Substitutions in a minibinder against a Pseudomonadota carrier domain

The target was a carrier domain-containing protein from a Pseudomonadota bacterium.

Target sequence: MLSALTLDPDIRGVSLNPTDVVQNIIRILRTEFPVLLDIDLQPTTTLLSSGLLDSFAMVTLLASLEQGYAINVDADTLDVMLFETPESIASIVLDAKYHSKG

Starting binder sequence: SSLEEIIKLLKEFKKELLKELRESGGGEFTEEEVRKRLTEAGEYLFEFQKKLEKESGKKLSKEEERELVREAKRVYKEIMEEFKRLRQ

Folding the sequences together gives this model.
């Protein structure tokens, strides 16, 4: 559930509105994985169960999100099933950004 | 097992890239170039995983995939932290 939090916009011009985070994740997916350019990516498009993302691609995507949102995601607590859709990936970002304010 | 072989290759990649970074002092690499090397390694390792799964007739279990993702993230983090330390 991403809608319960009010978040400030990111200085880098990336919104922390949940819908905008999802769209930014879709844009990053298309930019970083050209094979996805032929896919109509939606917030609910399955990425893991469909085979569109592999384990190494997940790590690459996560590294891009960490850089773009200035967050750090701990490998030991990471729930990899959250990479199933752009919406669930957005929850990783929003949760990490909320906790990284300190 | 296939997981053990993939992790072994991932760790060999880590050792080789860290060696290259340390020998150059980080000065021959930009952050973009290091990230590109990590992306290319991931593509190679995924092809290796697919080959091993085909040869064995078994895919990695969900628990094994989780362990692989965690290990790959640790390797990527270790490489990026070392790169940043060398650039200080």

All structures and binding changes described here were predicted by computation, and none was measured.

The first trial, K73H/Y76R, increased predicted affinity and became the parent sequence. Both positions lie in the binder's third helix. H73 kept the lysine's hydrogen bond to the backbone of target V73 but gave up its salt bridge to target E66, which binder K77 took over. R76 reached target A63 as well as V59, the tyrosine's old partner. Either substitution could have supplied the gain.

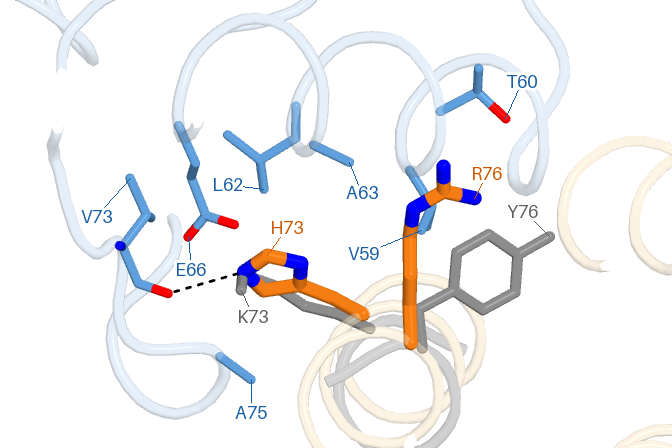
K73H/Y76R near target V59, L62, A63 and E66, with old side chains in gray, new ones in orange and target residues in blue. These views use one predicted model apiece and draw its polar contacts as dashes; a bond that most other predictions lack is treated as absent in the text.

L45Q/A72R was computed to be unfavorable. In the parent sequence, L45 in the second helix and A72 in the third both lay against target F56. Q45 made no stable contact, and R72 turned to target S55 and V59, hydrogen bonding to the serine. Binder L68 also lost F56, so the aromatic ring had probably been stripped of useful nonpolar cover.

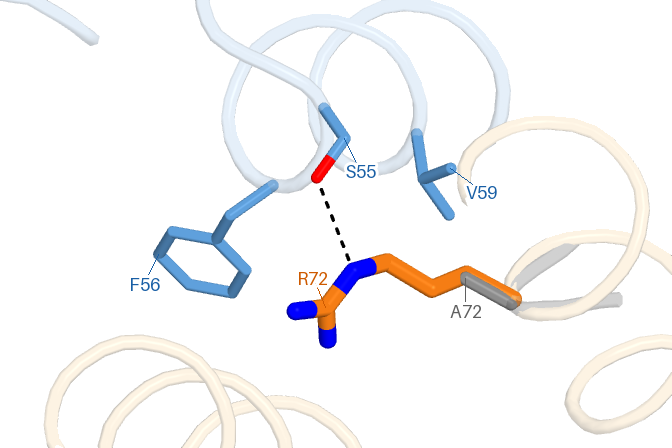
A72R beside target S55, F56 and V59.

Predicted affinity also decreased with L45A/A72E. A45 no longer reached the target, E72 met V59 instead of F56, and binder L68 again left the ring. Binder T39 and E43 picked up contact with F56, but these polar side chains were presumably poor replacements for leucine.

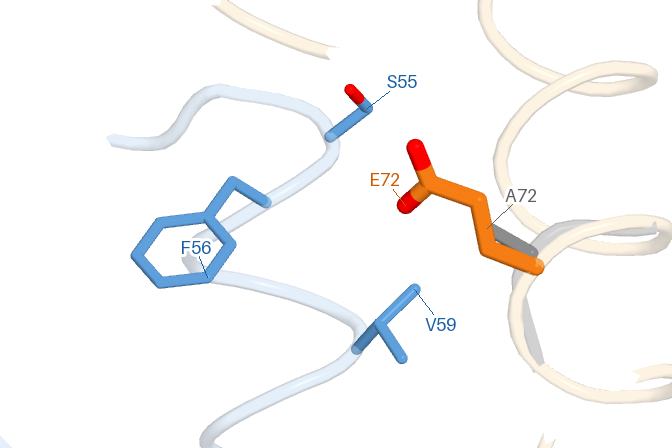
A72E with target S55, F56 and V59.

I6L/L45R/R76I had a strongly negative predicted effect. The complex could not be modelled with confidence, so there were no new contacts to interpret. I6, in the first helix, had only grazed target F56. Placing a charge at 45 beside that ring, or removing R76 from target V59 and A63, seemed the likelier cause.

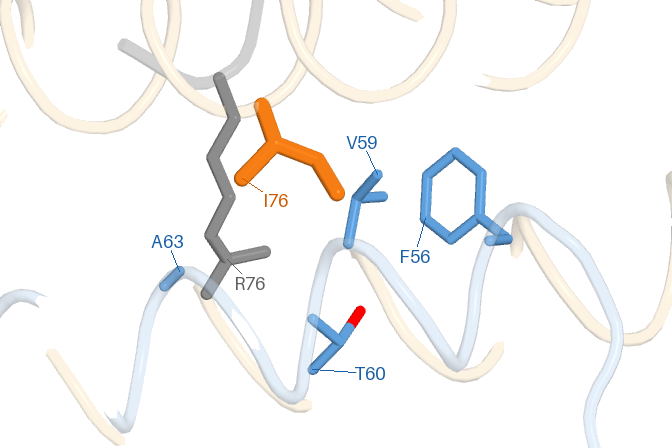
R76I and target F56, V59, T60 and A63.

K62L/V69F left predicted affinity essentially unchanged, and the parent sequence was retained. In the third helix, L62 found target M81 where the lysine had had no stable partner. V69 had touched target S55, M58 and V80, whereas F69 spread across M58, V59, A75, L78, V80 and F83. Binder R70 and H73, however, lost their hydrogen bonds to the target backbone, which may have offset the added burial.

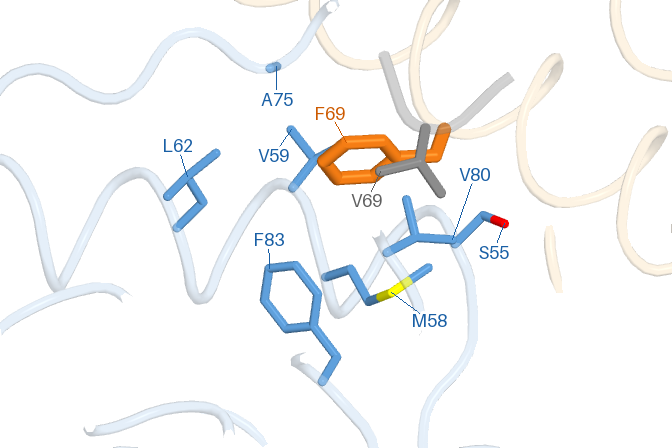
V69F among target M58, V59, A75, V80 and F83.

With V69F/H73Y, predicted affinity increased, and this variant became the parent sequence. F69 covered the same hydrophobic patch as before. Y73 kept the histidine's contacts with target L62 and A75, added V59, and hydrogen bonded to target E66 instead of the V73 backbone. Binder E65 also gained hydrogen bonds to target S55. The contrast with the previous trial pointed to the tyrosine, perhaps working with F69, although K62L was also absent here.

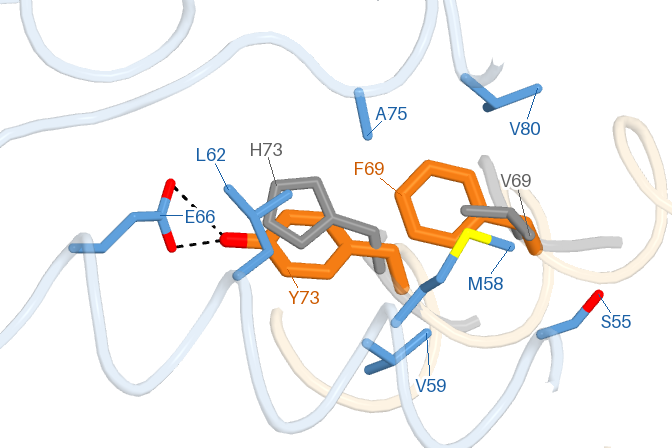
V69F/H73Y against target M58, V59, L62, E66 and V80.

The predicted effect of I6V/G27K/K62L was negative. V6 made firmer contact with target F56 than the isoleucine had, loop position 27 stayed off the interface, and L62 only brushed target M81. The salt bridge from binder K77 to target E66 disappeared, but the contacts gave no clear link between that loss and any of the substitutions.

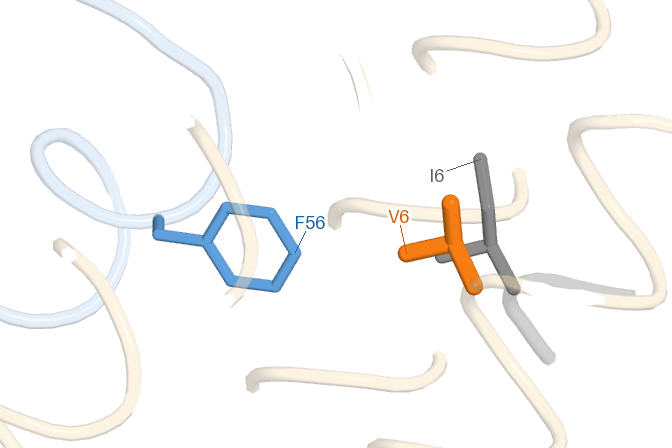
I6V next to target F56.

R66E/L68F/K77N, all in the third helix, sharply decreased predicted affinity. Binder E66 still lay against target V80, and F68 kept the leucine's partners, S55 and F56. N77 could not maintain the salt bridge to target E66, and binder F46 lost F56, possibly crowded out by the new ring. Removing positive charges and adding a negative one may also have suited this acidic target poorly.

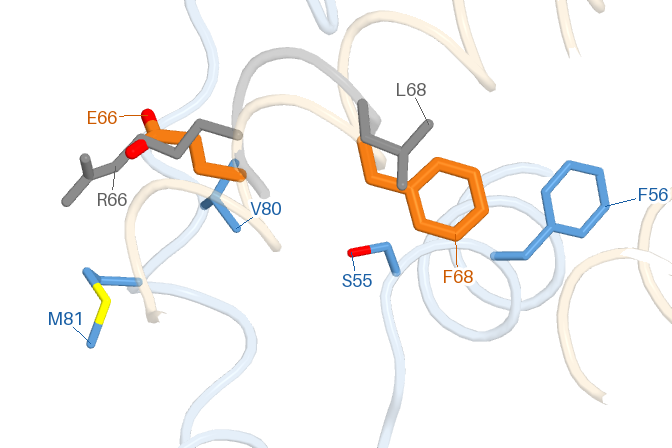
L68F/R66E with target S55, F56, V80 and M81.

F69I/R74K was computed to be about neutral and was not carried forward. I69 kept target M58 and F83 and added L48 and S55, but gave up the rest of the phenylalanine's patch. K74 traded the arginine's salt bridge to target D76 for contact with A75. Binder R70 gained hydrogen bonds to the backbone of target A75 and L78, perhaps compensating. An aromatic ring at 69 was apparently not essential.

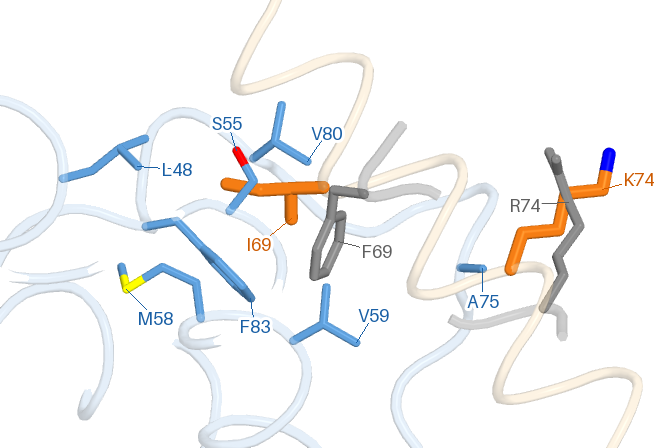
F69I/R74K with target L48, S55, M58, A75 and F83.

F69Y/R76E was computed to be highly unfavorable, and no reliable binding mode emerged. A hydroxyl at 69 might have been buried without a partner among the target's nonpolar side chains. A glutamate at 76 would have reversed the charge over target V59 and A63, near the acidic E66. The trial could not separate these explanations.

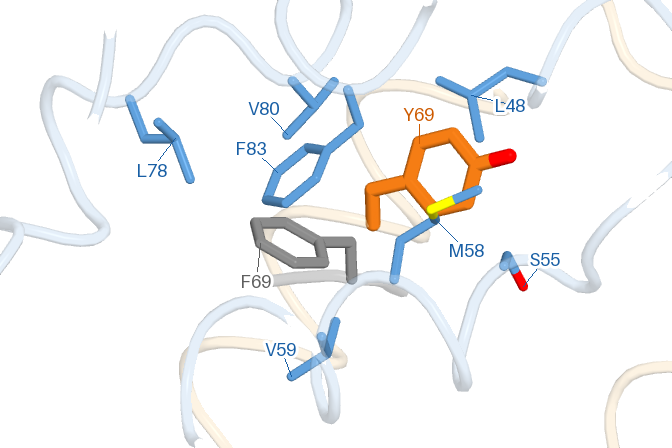
F69Y amid target M58, V59, L78, V80 and F83.

Predicted affinity fell steeply with L45M/Q49R/R70K. M45 still touched target F56, R49 grazed S55 where the glutamine had grazed F56, and K70 settled against target A75 and D76, which the arginine had only skimmed. The binder as a whole shifted, however, pulling F46 off target F56 and breaking the hydrogen bonds from E65 to target S55. That displacement probably outweighed the local gains.

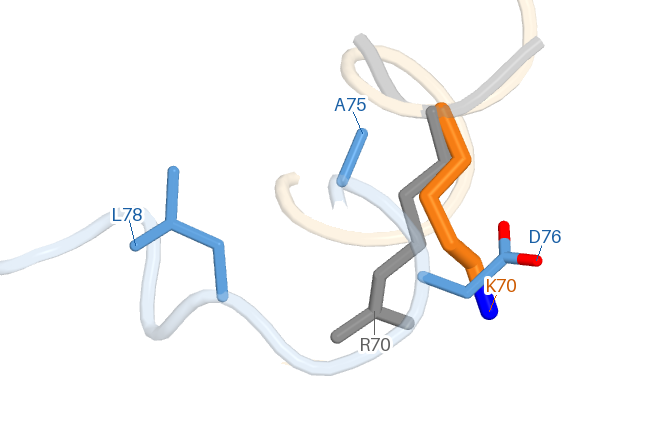
R70K beside target A75, D76 and L78.

R35K/A72L/Y73H produced a large decrease in predicted affinity. Position 35, in the second helix, stayed in marginal contact with target Q67. H73 lost the tyrosine's contact with target V59 and its hydrogen bond to E66. L72 touched target S55 and V59 in addition to F56, but binder R76 lost V59, as it had with arginine or glutamate at 72. This suggested that there was little room for more than alanine.

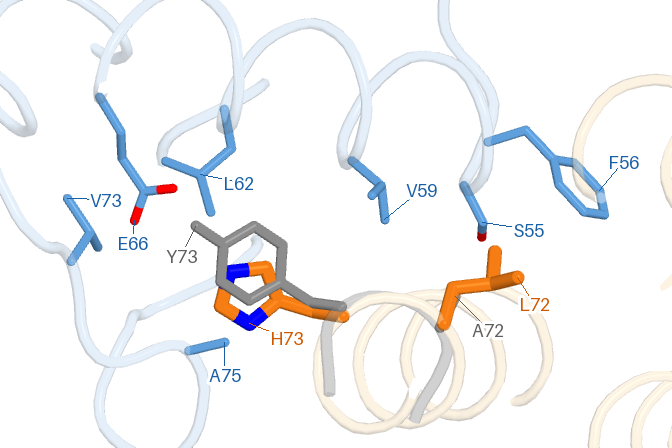
Y73H/A72L near target F56, V59, L62 and E66.

R66Y/F69L/Y73F had a negative predicted effect. Y66 extended beyond target V80 to L48, M81 and E84, hydrogen bonding to the last. L69 gained target S55 but no longer reached A75 or L78. F73 made broad contact, yet had no hydroxyl to offer target E66. The lost hydrogen bond and the smaller residue at 69 may have cost more than the new surface returned.

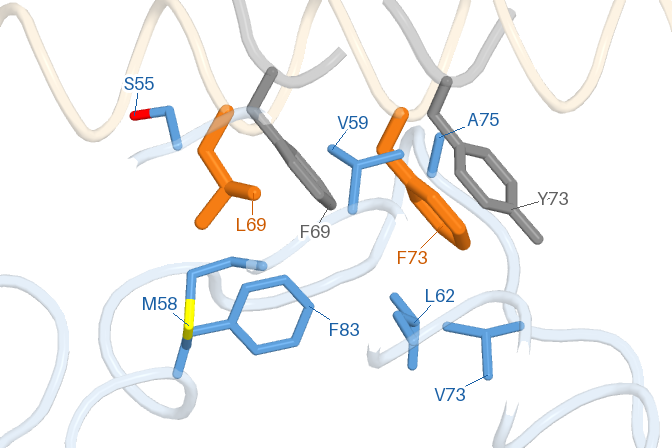
F69L/Y73F with target M58, V59, L62, A75 and F83.

R66L/Y73R was likewise computed to be unfavorable. L66 kept target V80, and R73 looked reasonable locally, retaining the tyrosine's nonpolar contacts while forming a salt bridge to target E66 and a hydrogen bond to the V73 backbone. But binder K77 lost its own bridge to E66, R74 lost target D76, and F69 lost target F83. The arginine may simply have competed for an acid that was already paired.

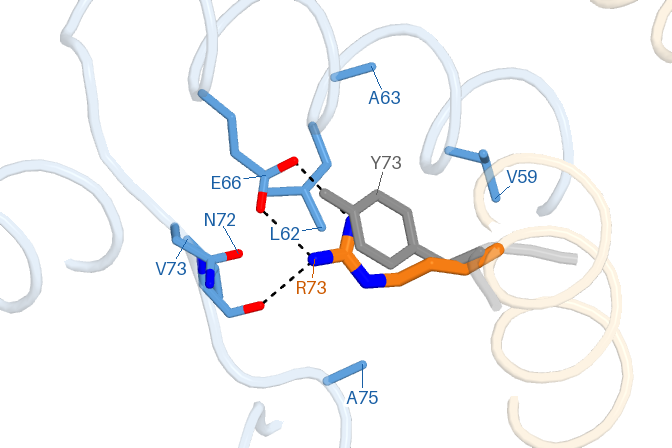
Y73R near target V59, L62, E66, V73 and A75.

G26A/K62L/E65I increased predicted affinity and became the parent sequence. A26, in a loop, stayed clear of the target, like the glycine. Binder L62 gained contact with target M81, and I65, in the third helix, kept the backbone hydrogen bond to target S55 while losing the glutamate's side-chain bond. Binder F69 now also reached target L62, and R70 rested on target D76. Replacing charges near the hydrophobic patch plausibly helped, though K62L had brought no gain in its earlier combinations.

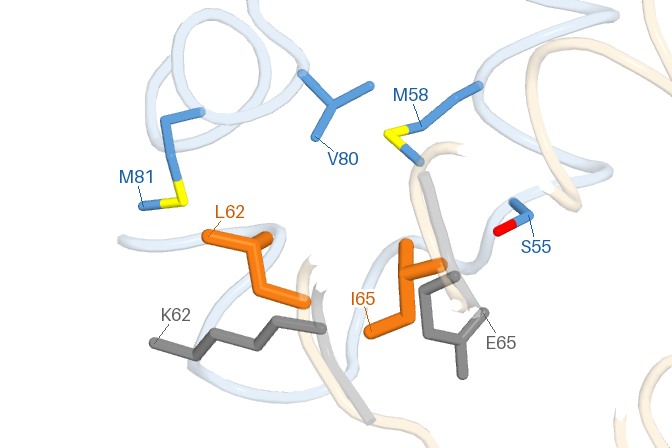
E65I/K62L with target S55, M58, V80 and M81.

The predicted effect of L45S/L68A was strongly negative. Both leucines had lain against target F56. S45 only skimmed target D54 and F56, A68 kept just a faint contact with S55, and binder F46 lost the ring too. Binder L10 came into contact with F56, but apparently could not replace the dismantled hydrophobic cluster.

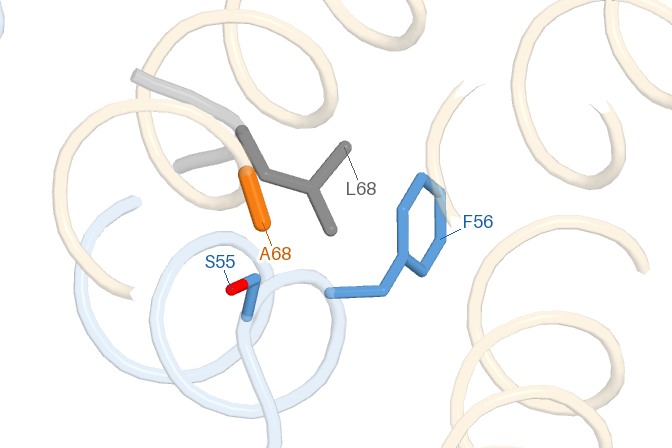
L68A beside target S55 and F56.

L45I/Q49Y/R66L greatly decreased predicted affinity. I45 still met target F56, Y49 lost the glutamine's slight contact with it, and L66 added target L48 to V80. Binder F69 slipped off target L62 and A75 toward S55, while R70 exchanged its contact with target D76 for hydrogen bonds to the nearby backbone. These modest changes did not explain the size of the drop.

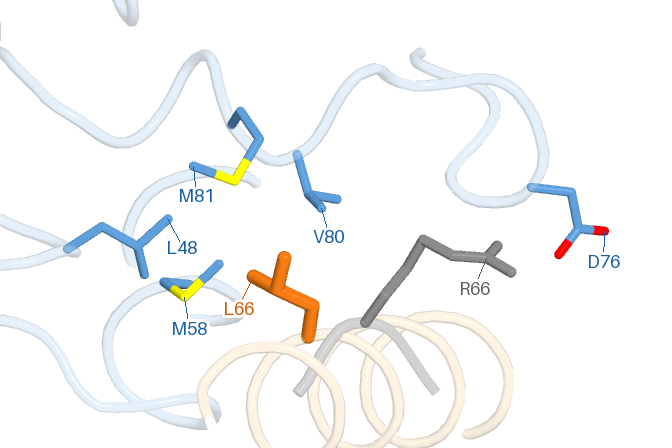
R66L with target L48, M58, V80 and M81.

L45A/F46K/L68S was computed to be very unfavorable. All three original side chains had touched target F56, and none of their replacements did. K46 kept only target D54, and S68 hydrogen bonded to target S55, while binder I65 lost its backbone bond to that serine. Polar contacts again seemed unable to stand in for burial of the ring.

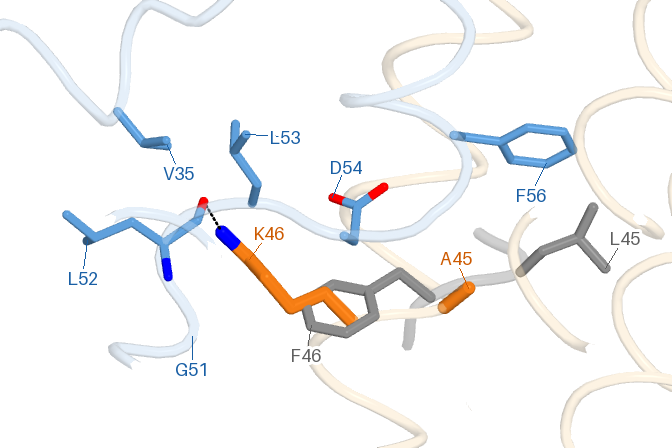
F46K/L45A near target D54 and F56.

The best design overall was therefore the parent sequence established by G26A/K62L/E65I. It differed from the start by G26A/K62L/E65I/V69F/K73Y/Y76R, with a confidently modelled interface and much higher predicted affinity.

Final binder sequence: SSLEEIIKLLKEFKKELLKELRESGAGEFTEEEVRKRLTEAGEYLFEFQKKLEKESGKKLSLEEIRELFREAYRVRKEIMEEFKRLRQ

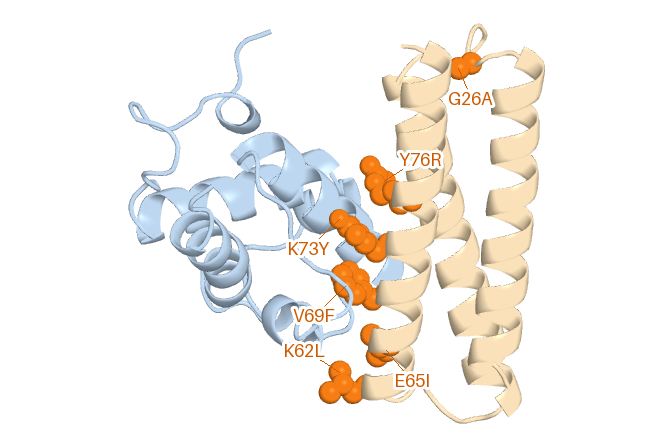
The final complex, with the target in pale blue, the binder in pale orange and side chains that differ from the start as orange spheres.

The predictions favored a binder that covers two hydrophobic features of this target. Target F56 was best enclosed by binder L45, F46 and L68, with a small alanine at 72. Every trial that altered these positions lowered predicted affinity, even with conservative replacements, although none changed a position alone. The patch around target M58, V59, L78, V80 and F83 called for a nonpolar residue at binder position 69, with phenylalanine in the best design and isoleucine tolerated alongside R74K. Binder L62 and I65 suited its edge in combination.

At the rim, the predictions favored binder Y73, which joined nonpolar contact to a hydrogen bond with target E66, and R76 over target V59 and A63. Binder R66 against target V80 was never bettered, R35 hydrogen bonded to target Q67, and R74 paired with target D76, though that bridge appeared dispensable. The changes to avoid were polar or shortened side chains at 45, 46 and 68, bulk at 72, and probably a hydroxyl at 69 or new acids facing the target. Extra contacts tended not to help when they displaced existing ones.